User: The target is a lipocalin-like domain-containing protein from Gammaproteobacteria.

Target sequence: MRTILAFTLASTLMAGCGGSSDSSDQGTNSSGTGSESDSSQGGNDNDSTNPTGEATVLEGTWRKQCGPVAGQEHSDIVTLTFTGNTFTSDIENYLDAGCNVPYAEAPNPTASGTFVLGEDVMLSSGVTATELDSHITQFDGAPFDIDEYNVIYIQGDILYTGEGEADSPQQRPTSLDYNRPFDRVN

Starting minibinder: QDEGELERWVRKGAKELRRSGDIDAIEAFLDILESYVNEDGYKDPAFDRQINFLRSALERLRRRAEQ

Computed backbone of the complex, before any changes:
Amino acid sequence: MRTILAFTLASTLMAGCGGSSDSSDQGTNSSGTGSESDSSQGGNDNDSTNPTGEATVLEGTWRKQCGPVAGQEHSDIVTLTFTGNTFTSDIENYLDAGCNVPYAEAPNPTASGTFVLGEDVMLSSGVTATELDSHITQFDGAPFDIDEYNVIYIQGDILYTGEGEADSPQQRPTSLDYNRPFDRVN
Amino acid sequence: QDEGELERWVRKGAKELRRSGDIDAIEAFLDILESYVNEDGYKDPAFDRQINFLRSALERLRRRAEQ
Repeated sequence: MRTILAFTLASTLMAGCGGSSDSSDQGTNSSGTGSESDSSQGGNDNDSTNPTGEATVLEGTWRKQCGPVAGQEHSDIVTLTFTGNTFTSDIENYLDAGCNVPYAEAPNPTASGTFVLGEDVMLSSGVTATELDSHITQFDGAPFDIDEYNVIYIQGDILYTGEGEADSPQQRPTSLDYNRPFDRVN
Repeated sequence: QDEGELERWVRKGAKELRRSGDIDAIEAFLDILESYVNEDGYKDPAFDRQINFLRSALERLRRRAEQ
């Protein structure tokens, strides 16, 4: 049974009192490069402005092709779709190793949220990856409030993500998962 | 790679929701997980564990709200 849950987005706000009461906007914020104008004014620095909707290097759809689910006897396909500063992740579960027989009892949920690309970081292998911070706000209709800290490396049409846990910036992966990367779909 | 993507989300979601104390959010997520297990018949010990954690948290929060 799939009931569309009516979520009040207001109940998922970060308490409205998010952090300090004033955003100190004094001092050094005036030093910007470049254009005198544009969209809804993403601050004073247009060379690093990323208003909602601006495409990043992740823009589009990527698919982790059929493979085994760790710790389980079934397989999945995972699809990531990045649009501006938002993403969705879809999981499809299958009984067989070839992903030909849907796993009818397993959920195929959708999660979504926002993301930010951070700084480049050299991994232990010597590869230079980019930090990816994600804020998951929805899971199959339920509100979520989860931060994930990862790394990415794009080589052509292949997206590699970090290996291991990423519950905090201190636990950010230091190596890439080369076993099940994502292939660009679009 | 000790954990599937779905199991990871369920674990992380349950952890953050218990920490938040948000009864409505816990109820919504718990309803979803219980639907997978009870209505669709999905068997996954990681789900059962998180369902039990969420039920316990919800019971404690509801008792506190009634007192």

Expert: All structures and binding effects here are computed rather than measured.

User: The first trial is V10L/K12R. Binder Val10 has no steady contact, while Lys12, also in helix 1, forms salt bridges with target Glu148 and Asp167. True or false: predicted binding changes very little from the start.

Expert: False; predicted binding deteriorates sharply. Leu10 reaches target Phe139, and Arg12 keeps Asp167 but loses Glu148 as the binder shifts. The larger side chains may fit poorly here. Substitutions carry forward only when the prediction improves, so the start remains the working design.

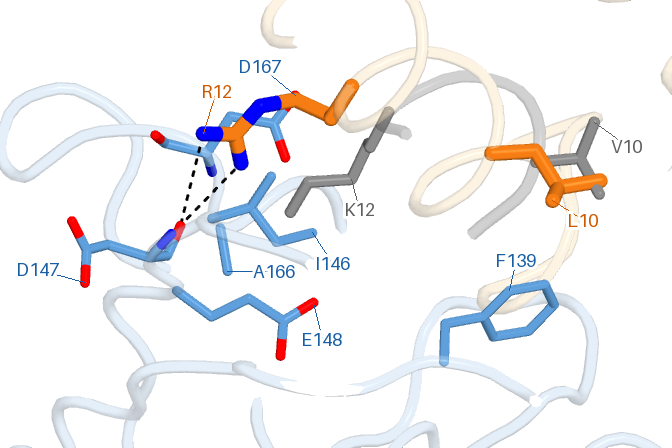
V10L/K12R near target Phe139, Glu148 and Asp167, with old side chains gray, new ones orange and target residues blue. Dashes in these pictures mark polar contacts in a single prediction; only those that persist from model to model count as bonds in the text.

User: Binder Leu6 rests on target Pro107 and Pro109, and Lys12 pairs with two acids. Does L6W/K12T strengthen the modelled hold?

Expert: No, predicted binding gets much weaker. No reliable pose emerges, so crowding by tryptophan and loss of lysine's charge are only possible explanations.

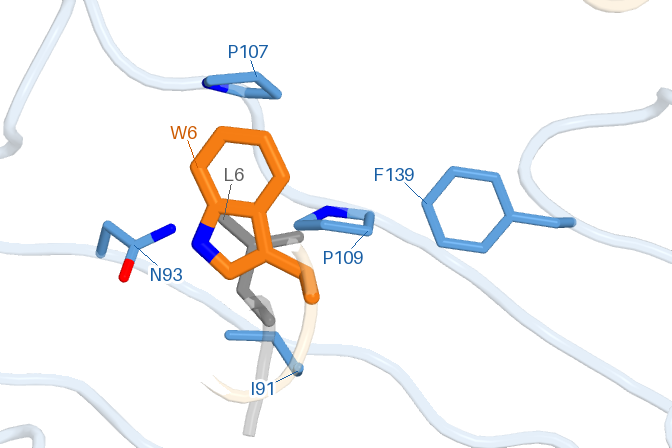
L6W near target Pro107, Pro109 and Phe139.

User: Binder Glu5 lies against target Ile91, while binder Asp22 has no lasting contact. Should I expect E5I/D22N to boost binding?

Expert: Yes, a boost is predicted, and this becomes the working design. Ile5 only grazes target Ile91, and Asn22 stays unengaged. In the shifted pose, binder Trp9 gains target Ile146, and binder Lys12 hydrogen-bonds to the backbone of target Asp147, though some other contacts lapse. Removing a charge beside a hydrophobic residue may help, but neither substitution is tested alone.

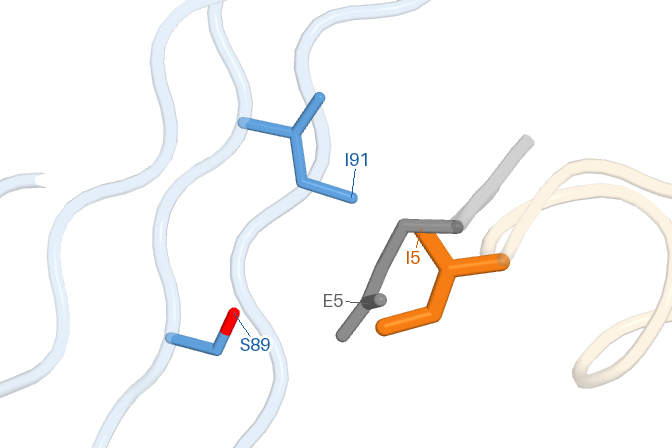
E5I near target Ser89 and Ile91.

User: Binder Arg8 forms salt bridges with target Glu148 and Glu165; binder Ser35 has no steady partner. Is the binder predicted to be worse after R8K/S35L?

Expert: Yes, it is predicted to bind worse. Lys8 keeps only the Glu165 bridge, and Leu35 brushes target Arg2. Arginine's broader charged group may span two acids better.

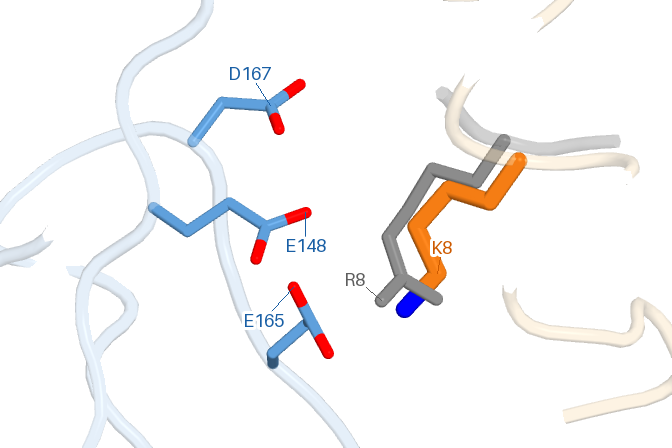
R8K near target Glu148, Glu165 and Asp167.

User: Binder Lys12 touches target Ile146, Asp147, Glu148 and Asp167, while binder Glu39 is unengaged. Which way does predicted affinity move with K12S/E39D?

Expert: Steeply downward, in the prediction. Ser12 still meets target Ile146 and hydrogen-bonds to Asp167, but both salt bridges vanish, and binder Asp39 adds no contact. This acidic patch probably favors a positive charge.

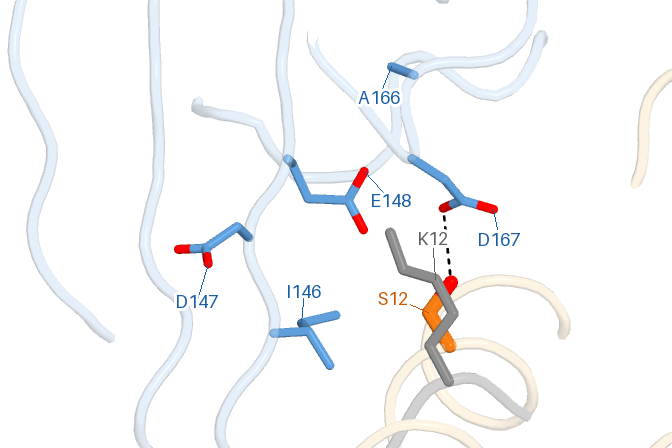
K12S near target Ile146, Glu148 and Asp167.

User: Binder Tyr36, in helix 2, sits against target Pro107 and Phe139 and hydrogen-bonds to Asp140. Binder Gly41 grazes target Glu105. True or false: Y36D/G41N changes predicted binding very little.

Expert: False; predicted binding deteriorates greatly. Asp36 loses the ring's contacts and puts a negative charge beside target Asp140, which probably repels it. Asn41 finds no steady partner.

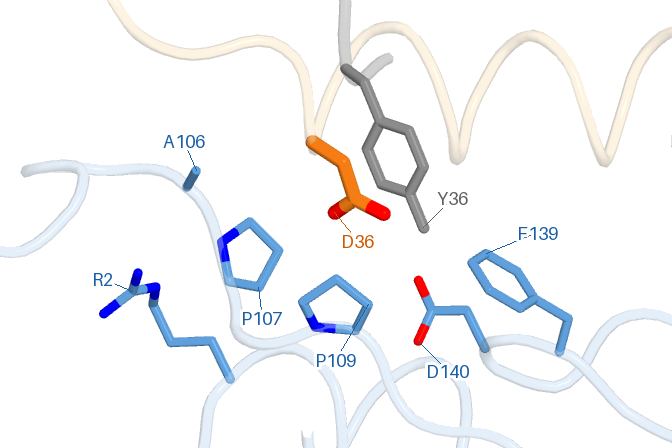
Y36D near target Pro107, Phe139 and Asp140.

User: Binder Arg11 just reaches target Asp167, and binder Phe29 nestles against target Phe139 and Phe144. Does R11Y/F29Y strengthen the modelled hold?

Expert: No, predicted binding gets far weaker, with no trustworthy pose to explain why. A hydroxyl may be unwelcome among those rings, or losing a positive charge near the acids may hurt.

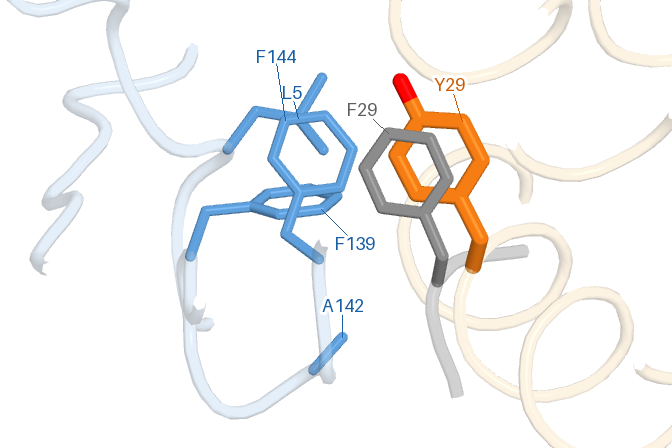
F29Y near target Phe139, Ala142 and Phe144.

User: Binder Glu39 has no stable contact, and Phe47, in helix 3, leans on target Pro107. Should I expect E39Y/F47R to boost binding?

Expert: No, expect a large decline. Tyr39 meets target Arg2, but Arg47 only skims target Pro107, and binder Tyr42 loses that proline as the pose moves. Reduced aromatic packing around it is a plausible cause.

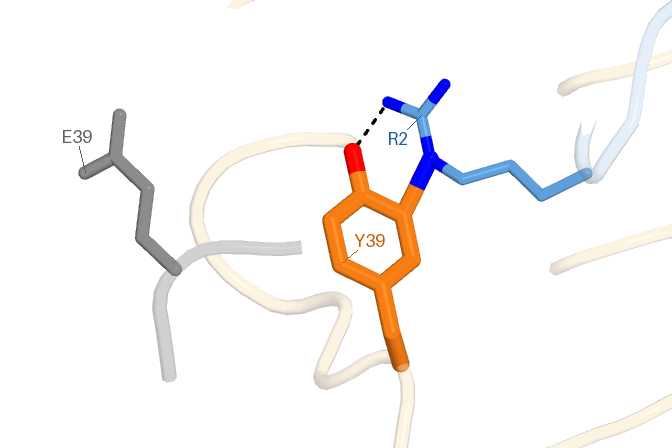
E39Y near target Arg2, with the old binder overlaid on the new pose.

User: Binder Glu3 brushes target Ala70, and binder Phe29 touches target Phe139 and Phe144. Is the binder predicted to be worse after E3Y/F29V?

Expert: Yes, it is predicted to bind much worse. Tyr3 lies against target Gly71, while Val29 keeps target Phe144 but loses Phe139. Valine may be too short to reach both rings.

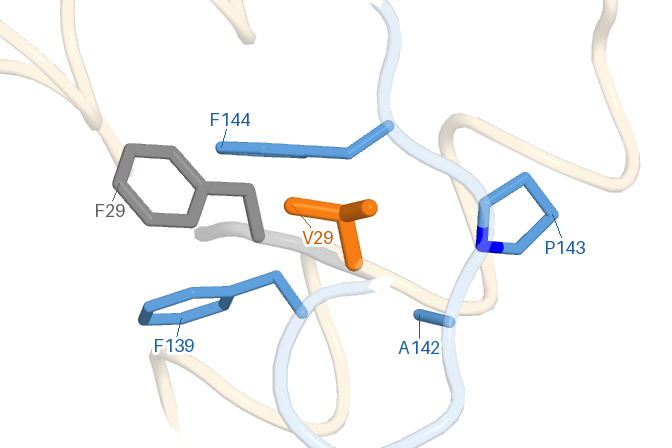
F29V near target Phe139 and Phe144.

User: Binder Glu7 hydrogen-bonds to target Gln72, and binder Phe29 spans those same rings. Which way does predicted affinity move with E7S/F29W?

Expert: Downward, as modelled. Trp29 keeps both rings and adds a hydrogen bond to the backbone of target Pro143, but Ser7 loses the bond to Gln72. That loss or tryptophan's bulk could be responsible.

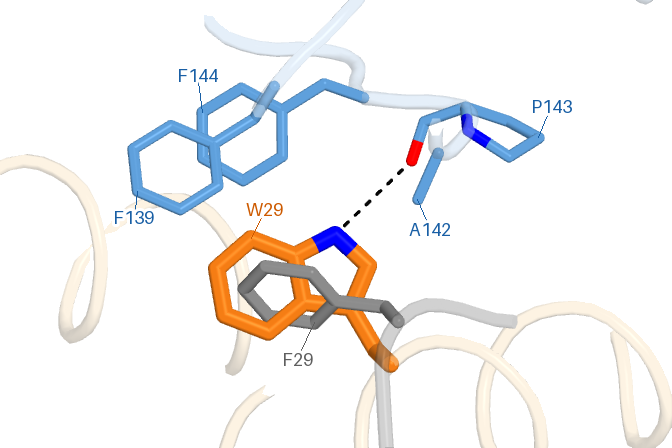
F29W near target Phe139, Pro143 and Phe144.

User: Binder Ile5 grazes target Ile91, and binder Phe29 contacts both target phenylalanines. True or false: I5W/F29I changes predicted binding very little.

Expert: False; predicted binding deteriorates. In a shifted pose, Trp5 touches target Met14, Ile91 and Pro109, while Ile29 meets target Ala142 and Phe144. The extra packing may not compensate for position 29 losing target Phe139.

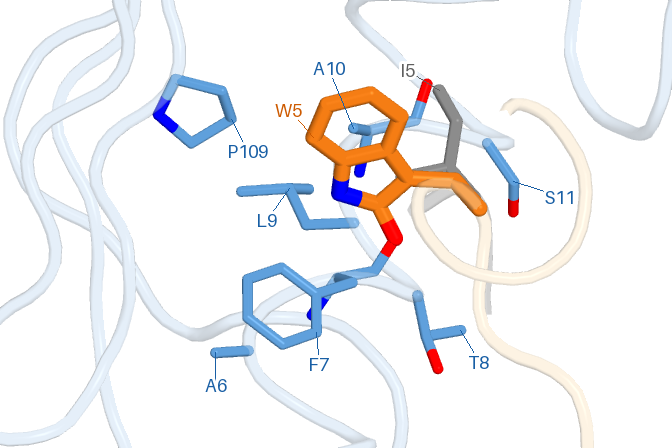
I5W near target Phe7, Leu9 and Pro109, with the old binder overlaid on the new pose.

User: Binder Ile32 rests on target Asp140 and Ala142, and binder Tyr36 engages target Pro107, Phe139 and Asp140. Should I expect I32L/Y36N to boost binding?

Expert: No, expect a steep decline. Leu32 moves onto target Phe139, and Asn36 holds no steady contact. Asparagine is neutral, which suggests that losing tyrosine's ring and hydrogen bond is costly even without repulsion, although Leu32 may contribute.

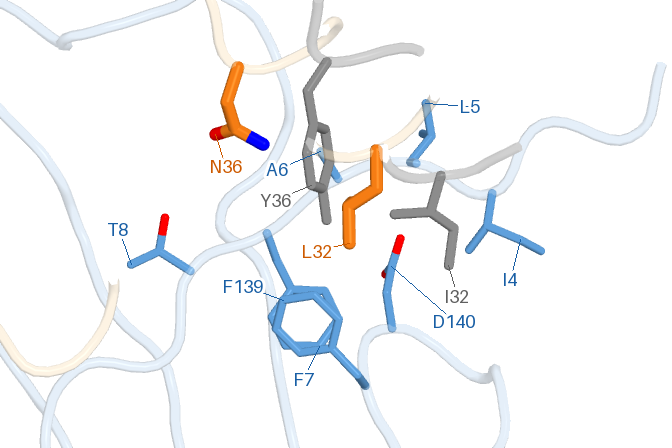
I32L/Y36N near target Phe139 and Asp140.

User: Binder Asp2 skims target Ala70 and Gly71, while binder Trp9 sits among target Ala111, Ile136, Phe139 and Ile146. Is the binder predicted to be worse after D2S/W9D?

Expert: Yes, predicted binding is far worse, and the binder cannot be placed reliably. The likeliest explanation is that a small, charged aspartate cannot replace a large ring on this hydrophobic surface.

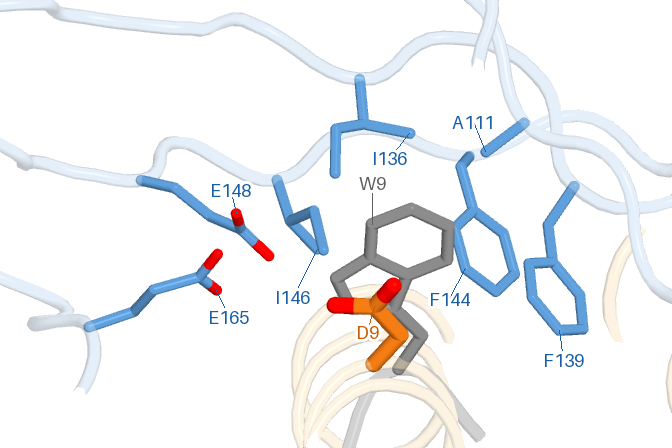
W9D near target Ala111, Ile136, Phe139 and Ile146.

User: Binder Ala25 lightly touches target Pro143, and binder Ile32 lies on target Asp140 and Ala142. Which way does predicted affinity move with A25L/I32R?

Expert: Sharply downward, in the prediction. Leu25 meets target Leu9 and Arg32 forms a salt bridge with target Asp140, but the pose changes and binder Tyr36 loses target Phe139. The new bridge apparently cannot repay the disturbed packing.

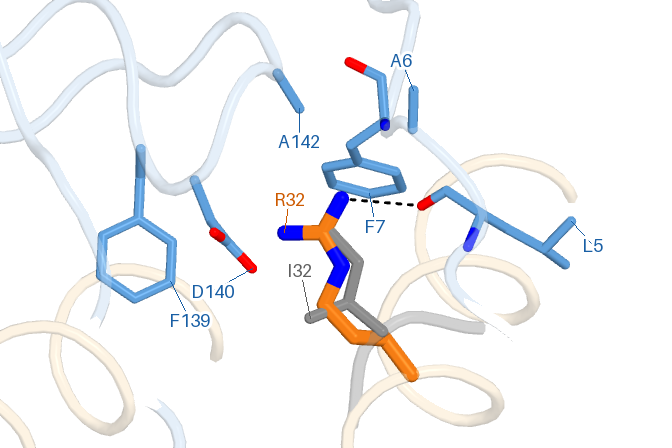
I32R near target Phe139, Asp140 and Ala142.

User: Binder Gly4 shares a backbone hydrogen bond with target Ala70, and binder Asp40 just reaches target Glu105. True or false: G4S/D40L changes predicted binding very little.

Expert: False; predicted binding improves, making this the working design. Ser4 trades the hydrogen bond for faint contacts with target Val69, Ala70 and Gln72. Leu40 settles against target Glu105 and Pro107. As the pose adjusts, binder Tyr42 gains a backbone hydrogen bond with Glu105, binder Ile32 reaches target Phe139, and binder Phe47 leaves Pro107. Replacing an acid beside another acid with a nonpolar side chain plausibly helps, though its effect cannot be separated from Ser4's.

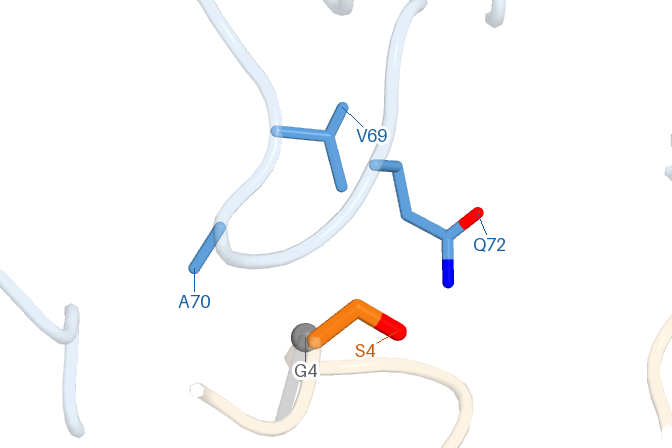
G4S near target Val69, Ala70 and Gln72.

User: Binder Trp9 still touches target Ala111, Ile136, Phe139 and Ile146, while binder Ser20 has no steady partner. Does W9L/S20K strengthen the modelled hold?

Expert: No, predicted binding gets weaker. Lys20 gains a salt bridge with target Asp145, but Leu9 reaches only target Phe139 and Phe144. Leucine is hydrophobic yet probably too small to cover the same patch.

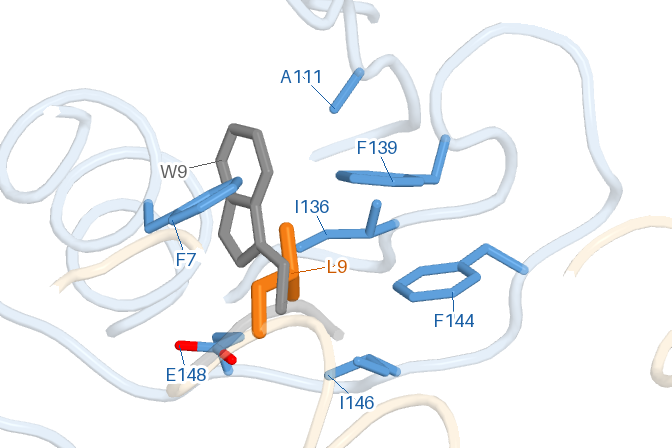
W9L near target Ile136, Phe139, Phe144 and Ile146.

User: Which design is best overall?

Expert: The one carrying G4S/E5I/D22N/D40L is predicted to bind far better than the start, with a confidently modelled interface.

Final sequence: QDESILERWVRKGAKELRRSGNIDAIEAFLDILESYVNELGYKDPAFDRQINFLRSALERLRRRAEQ

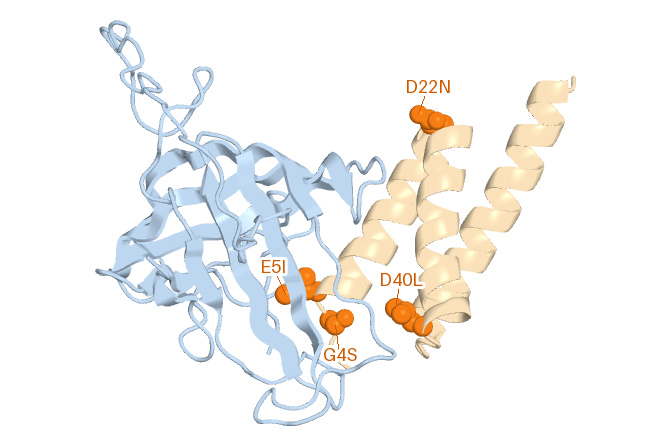
The final complex, with the target pale blue, the binder pale orange and side chains that differ from the start as orange spheres.

User: What does this target want from a binder?

Expert: The predictions favor a hydrophobic center with positive charges alongside, though paired substitutions make each position's role an inference. Binder Trp9, Phe29, Ile32 and Tyr36 surround target Phe139. Position 9 suits a large aromatic, 29 a plain phenyl ring, 32 isoleucine, and 36 a ring that can also hydrogen-bond to target Asp140.

Binder Arg8, Arg11 and Lys12 complement target Glu148, Glu165 and Asp167, and shape seems to matter as well as charge, since both trials exchanging lysine and arginine fare worse. The target loop from Glu105 to Pro107 favors packing by binder Leu40 and Tyr42, and binder Glu7 supplies a hydrogen bond to target Gln72.

The predictions argue against acids at binder positions 9 and 36, and possibly 5 and 40, against shortening Lys12, and against giving up central packing to gain a contact at the edge.